The target is the co-chaperone DjlA N-terminal domain-containing protein from Rhodobacterales.

Target sequence: MWHKILKIFDSEQEMNDITGAEAIAAILVRAAKTDGVYTESEIRLIDTILSKQMQFGIENALKLRSRGEILEREINDNVQLTRIIKNEIPYENRHELVQQLWQIIMDDEIRTPEENKLMRVLVHLLGINDVQSAKARSKALMLKKQKTNLTQKEH

Starting minibinder sequence: QTELISFIGSAYFYYQEKARKGEITEEDLKEMERILESSVKKAEEFEKEAKTEEEKKTLFNLKFALKIFFRLIKKLQ

In silico complex, binder last:
């Protein structure tokens, strides 16, 4: 039974105690907390991101974010978290993660040096170059503007 | 297929919490094995039909959820 099941996993044999999903959740939480304010808007954004990224529903996203909050407090080392992500998450999905990190950073309207420094570090550790990070940032800004326009129309 | 991913995720968190409390029984392990085996069969069928980039992303997420669930089972044995 187990040897047949292992075929589906493309022969990868990583036995991490922390899953790539949990590491993603921890990184998203860290980005949200960088300026010292962890808002309900950022929490809802993280839950939406996790639900859409993992495709496992909002209730599981809430549970995953809760795990991410614990891990964010326990693991200060961005190298450790991003290594787990790189080992388990393909480049294309890591590119999307960088966009999602930019969405979180932009949510509170506050520009801080700490947020910019964190993004530079995370983008580098995830193996995403500056050109791709700039494209991800532009897309995040565009999505934020679309969200703002929809909210104004509904009123 | 996203419904299957959600089911596996729910099962994972249910059994993970039960394991954290030291409450996993032999019957729980048997049920987890049945869930994994059934879900792997469904994933294999979906893999044969997955063609679009969206379907390939869903297949990746399904395999990822199955890997996490399998790791939990192995940890408990």
């Amino acid at each position: 039974m187990w040897h047949k099941i292992l075929k589906i996993f493309d022969s990868e044999q990583e036995m991490n105690d922390i899953t790539g999903a949990e590491a993603i959740a921890a990184i998203l939480v860290r980005a949200a907390k960088t300026d010292g304010v962890y808002t309900e808007s950022e929490i809802r954004l993280i839950d939406t991101i996790l639900s859409k990224q993992m495709q496992f529903g909002i209730e599981n996203a809430l549970k995953l974010r809760s795990r991410g909050e614990i891990l964010e407090r326990e693991i200060n080392d961005n190298v450790q978290l991003t290594r787990i992500i790189k080992n388990e998450i393909p480049y294309e999905n890591r590119h999307e993660l960088v966009q999602q990190l930019w969405q979180i950073i932009m949510d509170d309207e506050i520009r801080t040096p700490e947020e910019n420094k964190l993004m530079r570090v995370l983008v580098h550790l995830l193996g995403i170059n500056d050109v791709q990070s700039a494209k991800a940032r532009s897309k995040a800004l565009m999505l934020k503007k679309q969200k703002t326009n929809l909210t104004q129309k509904e009123h | 297929q996203t419904e299957l991913i959600s089911f596996i995720g729910s099962a994972y968190f249910y059994y993970q919490e039960k394991a954290r409390k030291g409450e996993i029984t032999e019957e729980d392990l048997k049920e987890m094995e049945r869930i994994l085996e059934s879900s792997v069969k469904k994933a294999e069928e979906f893999e044969k039909e997955a063609k679009t980039e969206e379907e390939k992303k869903t297949l990746f997420n399904l395999k990822f959820a199955l890997k996490i669930f399998f790791r939990l089972i192995k940890k408990l044995q």

All structures and binding effects here are computed estimates that experiments would have to confirm.

The first step makes the substitutions V40->F and F70->I in the binder. Relative to the parent, the best design so far, they greatly weaken the predicted association with the target. In the parent, V40 on helix 2 rests against target I5 and I8, while F70 on helix 3 covers target W2, I5, L6 and F9. The variant cannot be placed reliably on the target. Enlarging one side chain and shrinking the other may spoil the fit to this hydrophobic patch, and the parent is kept.

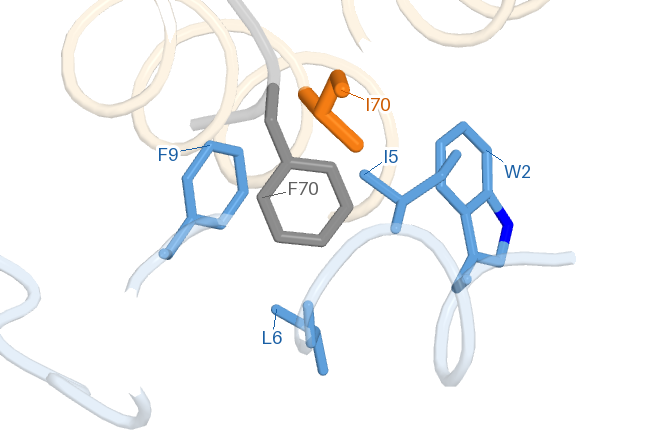
F70->I, with the variant laid onto the parent's pose beside target W2, I5, L6 and F9; the old side chain is gray, the new one orange and the target residues blue. Each close-up shows one of several predicted models, with close polar atoms joined by dashes; the text counts only contacts that most of the models share.

The next variant, with V40->I and Q77->Y, is predicted to be a worse binder than the parent. I40 keeps target I5 but loses I8, and binder S6 and E33 slip away from target F56 and M1, respectively. Y77, in the terminal loop, lies against target W2, which the glutamine only grazed. Both larger residues tried at position 40 accompany a decline, suggesting limited room there, although neither is tested alone. The parent stays.

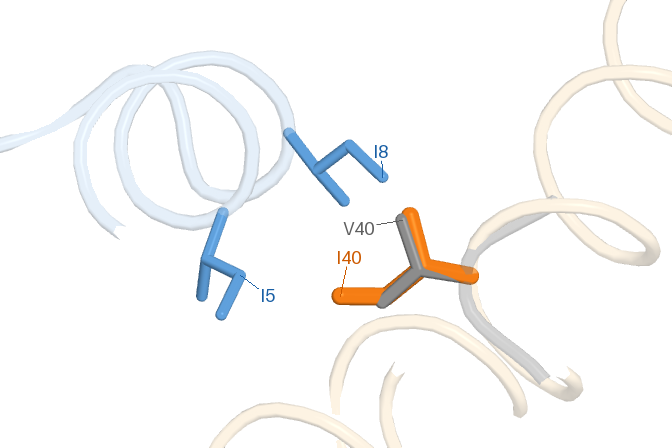
V40->I with target I5 and I8.

Grafting S6->N and K67->N onto the parent improves its modelled grip on the target. On helix 1, S6 touched target F56 and hydrogen-bonded to its backbone. N6 bonds to the backbone of target G57 instead, and adds a side-chain hydrogen bond to target N60 while keeping the existing main-chain one. An amide both donates and accepts hydrogen bonds, which may suit this polar site. N67, on helix 3, meets target F9 as the lysine did. Although binder V40 and F70 lose some packing, the pair is carried forward.

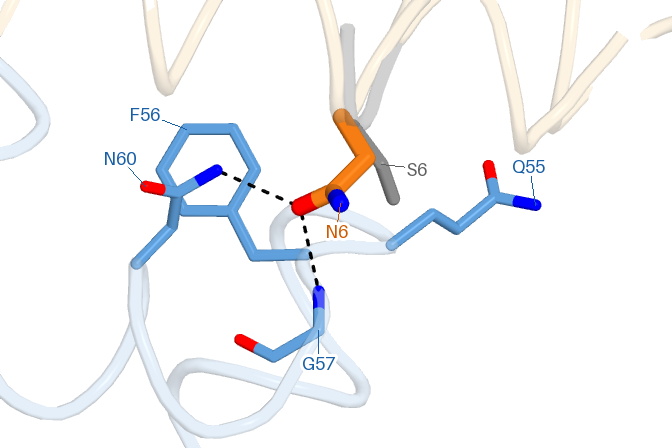
S6->N with target Q55, F56, G57 and N60.

Relative to this new parent, Y12->F with R71->D sharply weakens the predicted association. Binder Y12 only brushed target E22, but R71 on helix 3 bonded to the backbone of target N16, lay against T19 and formed a salt bridge with E88. No dependable pose emerges for the variant. A short, negative aspartate is a plausible cause, since it cannot replace arginine's reach or its attraction to a glutamate. Neither substitution is kept.

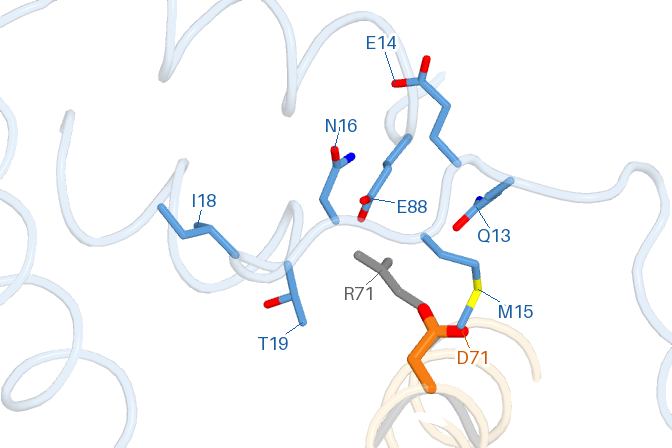
R71->D, laid onto the parent's pose, with target N16, T19 and E88.

The variant carrying K57->H and K63->D, both on helix 3, is expected to bind far worse than the parent. Position 57 makes only glancing contacts before and after. Binder K63 lay against target I8, whereas D63 meets target W2 and forms a salt bridge with K4. Nearby, binder N67 moves from target F9 to I8, and N6 loses its bond to target G57. The new salt bridge may therefore reflect a less favorable seating of the binder, and the parent stands.

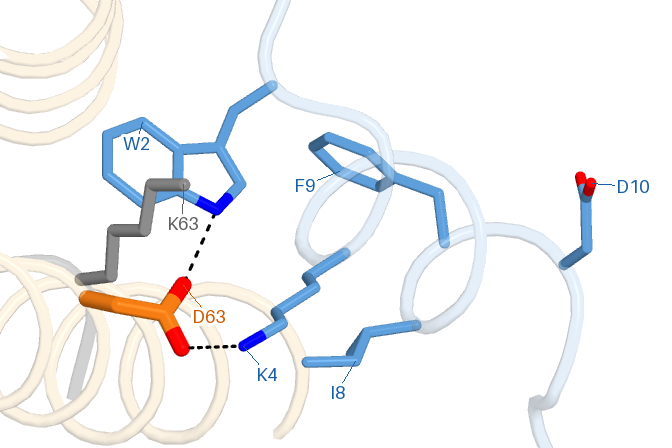
K63->D with target W2, K4, I8, F9 and D10.

Introducing E44->Q and R71->M greatly loosens the parent's predicted grip. Binder E44, on helix 2, had only a marginal contact with target K4, and the variant has no trustworthy pose. Methionine retains much of arginine's length but cannot reproduce its hydrogen bond to target N16 or its salt bridge with E88. Together with the aspartate result, this suggests that position 71 needs its charged, hydrogen-bonding tip. The variant is dropped.

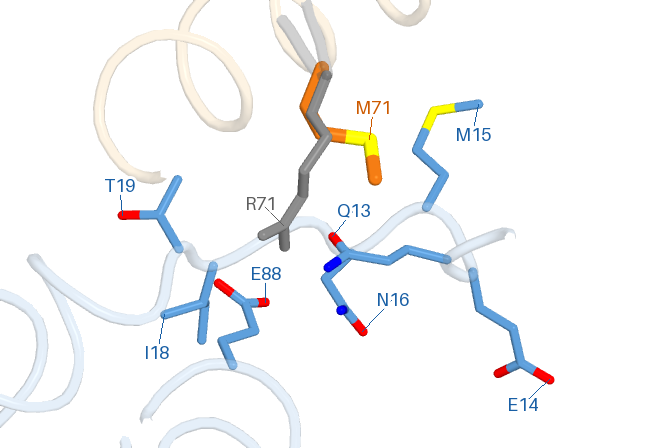
R71->M with target N16, T19 and E88.

Compared with the parent, R20->Y and Q77->W leave the computed association about the same. Neither position 20 on helix 1 nor the binder's terminal residue holds a lasting contact with the target, before or after. Aromatic rings presumably offer little without a surface to settle against. The parent is retained.

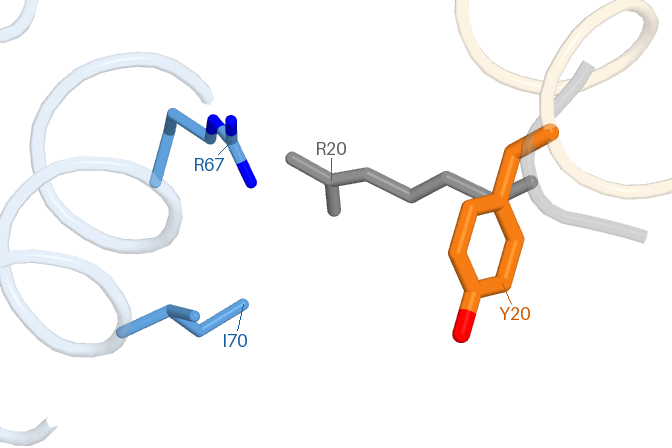
R20->Y with target R67 and I70.

With E44->Y and N61->R, the design is predicted to be a much poorer binder than the parent. Y44 merely skims target I8. On helix 3, N61 hydrogen-bonded to the backbone of target Q53 and to Q55, and also contacted M54. R61 preserves the Q53 bond and still touches Q55, but loses the Q55 bond and the M54 contact. Arginine may be too long for a site that a compact amide serves well. The pair is discarded.

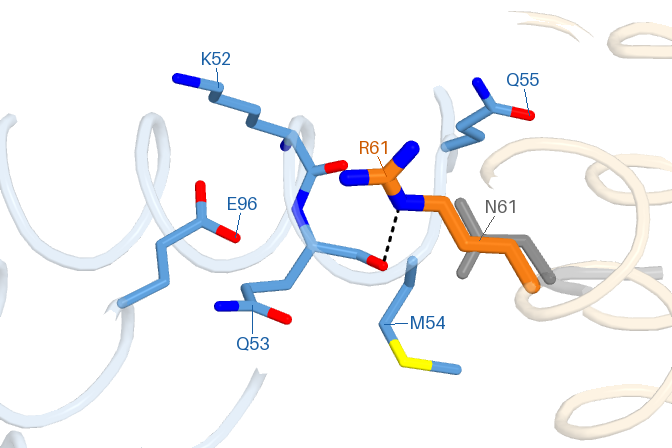
N61->R with target Q53, M54 and Q55.

Grafting N67->K and I68->V onto helix 3 tightens the parent's modelled grip. The restored K67 still meets target F9, and V68 meets target T19 as isoleucine did, so these contacts alone do not explain the gain. Elsewhere, binder V40 regains target I8 and binder F70 regains target F9, perhaps because the helices sit better against the hydrophobic patch. This variant, differing from the start only by N6 and V68, becomes the parent.

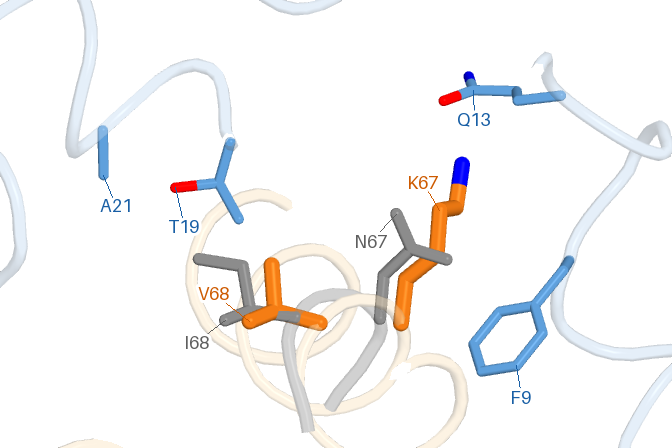
N67->K and I68->V with target F9, Q13, T19 and A21.

Relative to that parent, G9->W and F64->Y strengthen the predicted association. On helix 1, glycine hardly reached the target, whereas W9 spreads across target A21, F56 and N60. On helix 3, F64 contacted target G20, A21 and M54. Y64 lies against target M15, A21 and E88, and hydrogen-bonds to E88 and the backbones of G20 and A21. The tryptophan seems to fill vacant space, while the tyrosine hydroxyl finds polar partners unavailable to phenylalanine.

The surroundings adjust too. Binder K57 gains a salt bridge with target E96 and binder K63 a bond to the backbone of target I8, while R71 gives up its salt bridge with target E88. Both substitutions are carried forward, with their separate contributions unresolved.

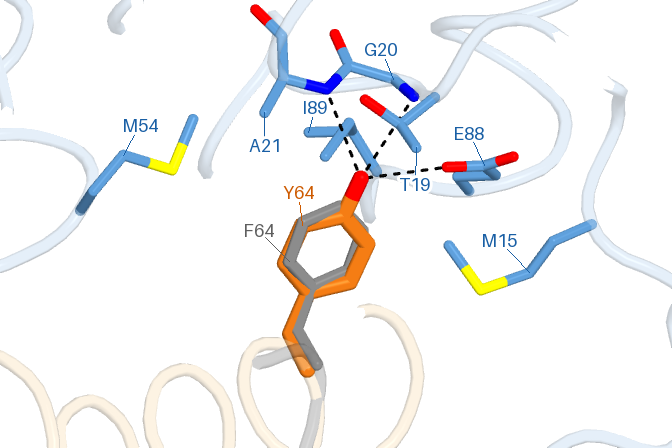
F64->Y with target M15, G20, A21, M54 and E88.

The L36->V and F60->Y variant is expected to bind about as well as the parent. V36, on helix 2, keeps the leucine's contacts with target W2 and I5. Y60, on helix 3, stays against target P90 and adds a hydrogen bond to the backbone of E88. Such a bond may do little more than replace one with water, and the parent is unchanged.

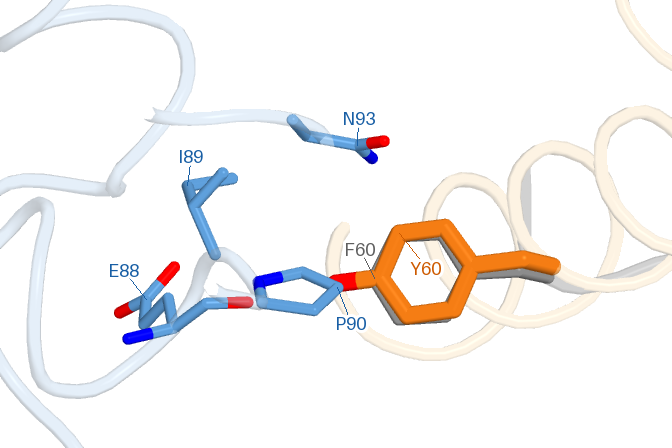
F60->Y with target E88, I89, P90 and N93.

Adding L36->Q and K57->M leaves the predicted grip essentially as it was. Q36 lets go of target W2 and I5, and M57 exchanges the salt bridge with target E96 for contact with N93. The pose shifts, and binder R71 recovers its salt bridge with target E88. Either the lost contacts are dispensable or the rearrangement compensates for them. The substitutions are not adopted.

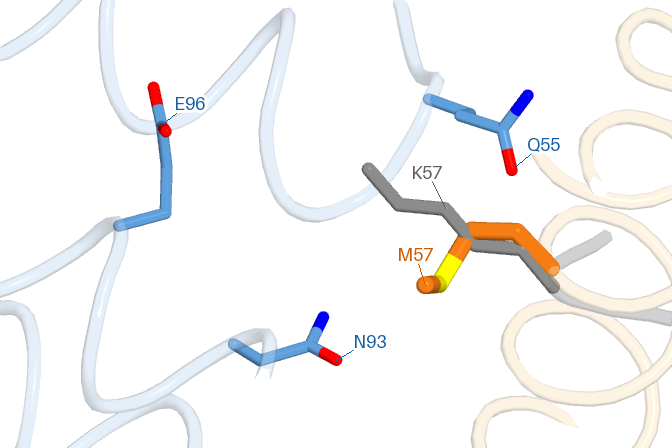
K57->M with target Q55, N93 and E96.

Against the parent, W9->I with R71->V weakens the computed association. Binder I9 retains target F56 and N60 but falls short of A21. In this parent, R71 lies along target M15 and D17, bonds to the backbones of N16 and D17, and forms a salt bridge with D17; valine keeps only the M15 contact. The decline agrees with the other replacements of R71, though the smaller residue at position 9 may share responsibility. The parent is kept.

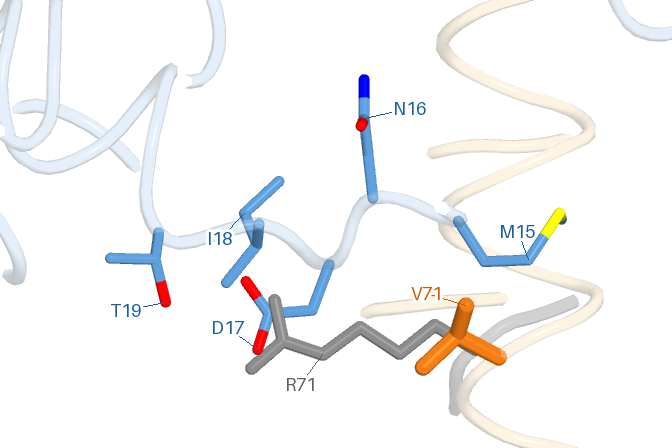
R71->V with target M15, N16 and D17.

The E44->Y and N61->Q variant is predicted to be about as good a binder as the parent. Y44 touches target I8, as the glutamate does in this parent. Q61 keeps the bond to the backbone of target Q53 and lies against M54 and Q55, though without the Q55 hydrogen bond. Because Y44 is tolerated here, the earlier large loss points toward R61, with the caution that the parents differ. Nothing is carried forward.

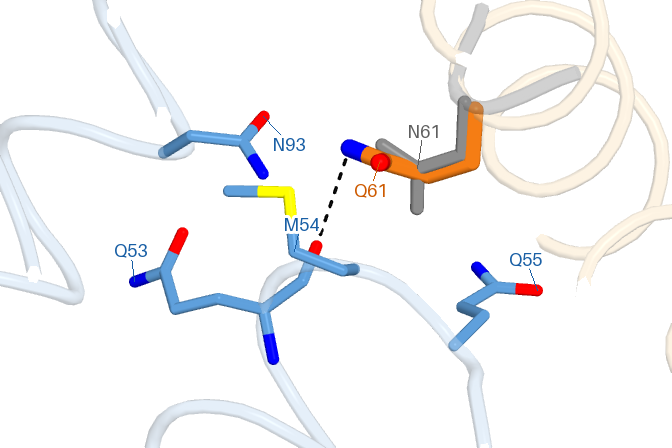
N61->Q with target Q53, M54 and Q55.

Grafting T2->K and L66->I onto the parent makes little difference to its modelled grip. K2, at the start of helix 1, meets target Q55 as threonine did. I66, on helix 3, loses the leucine's contact with target F9, and binder K63 loses its polar links to target I8 and D10. A renewed salt bridge between binder R71 and target E88 may offset these losses. The parent remains.

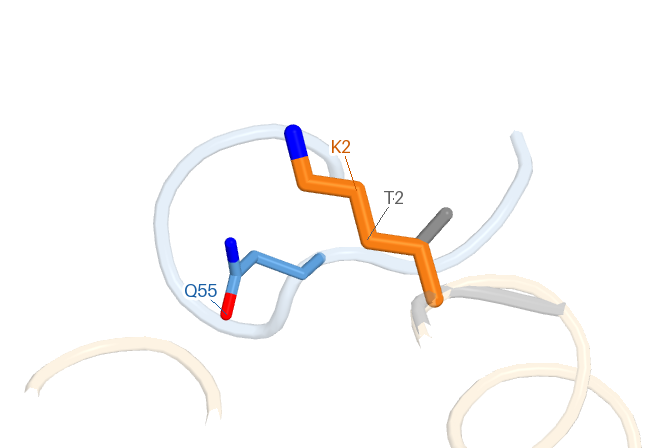
T2->K with target Q55.

Relative to the parent, E33->W and E47->K on helix 2 do not appreciably alter the predicted association. W33 contacts target W2, as the glutamate did, but binder L36 and I73 lose their hold on that residue. K47 removes a negative charge near target D10, yet makes only faint contact with target K7 and D10. Relieving the repulsion brings no evident benefit in this pairing, which is set aside.

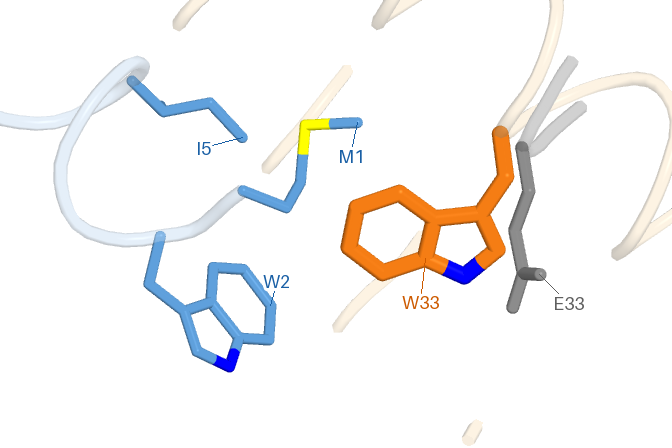
E33->W with target M1, W2 and I5.

With S10->L and K67->L, the variant is expected to bind much like the parent. On helix 1, L10 trades serine's side-chain hydrogen bond to target N60 for packing against E59 and N60, with a main-chain bond to N60. L67 keeps target F9 but loses M15, while binder L66 and F70 both lose F9. The gains and losses appear to balance, and the parent is retained.

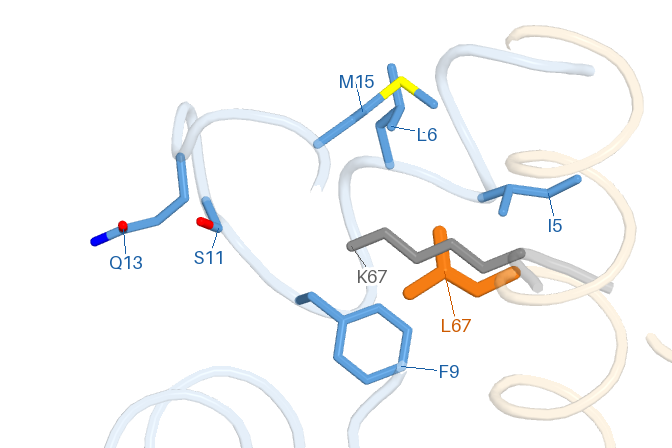
K67->L with target F9 and M15.

The best design overall carries S6->N, G9->W, F64->Y and I68->V. It is predicted to bind far better than the starting design, and its interface is modelled with confidence.

Final sequence: QTELINFIWSAYFYYQEKARKGEITEEDLKEMERILESSVKKAEEFEKEAKTEEEKKTLFNLKYALKVFFRLIKKLQ

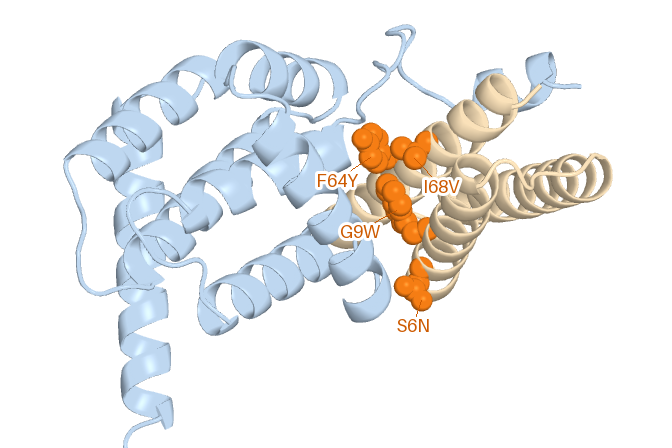
The final complex, with the target pale blue, the binder pale orange and the side chains that differ from the start shown as orange spheres.

The predictions favor a binder that covers the target's hydrophobic W2, I5, L6, I8 and F9, with a small valine at position 40 and phenylalanine at 70. They favor a large aromatic at binder position 9, spanning target A21 and F56, and tyrosine at 64, bonding to target E88 and the backbones of G20 and A21. Valine at 68 sits against target T19. Among polar contacts, they favor asparagine at 6 for target G57 and N60, an amide at 61 for target Q53 and Q55, lysine at 63 near target I8 and D10, and arginine at 71, which can reach target D17 or E88.

Since every step changes a pair of residues, these preferences are inferences. The predictions argue against replacing binder R71, enlarging V40, or placing aspartate at 63 or arginine at 61. Binder positions 2, 10, 33, 36, 47, 60, 66 and 67 appear more tolerant, and added bulk at 20 or 77 brings no predicted reward.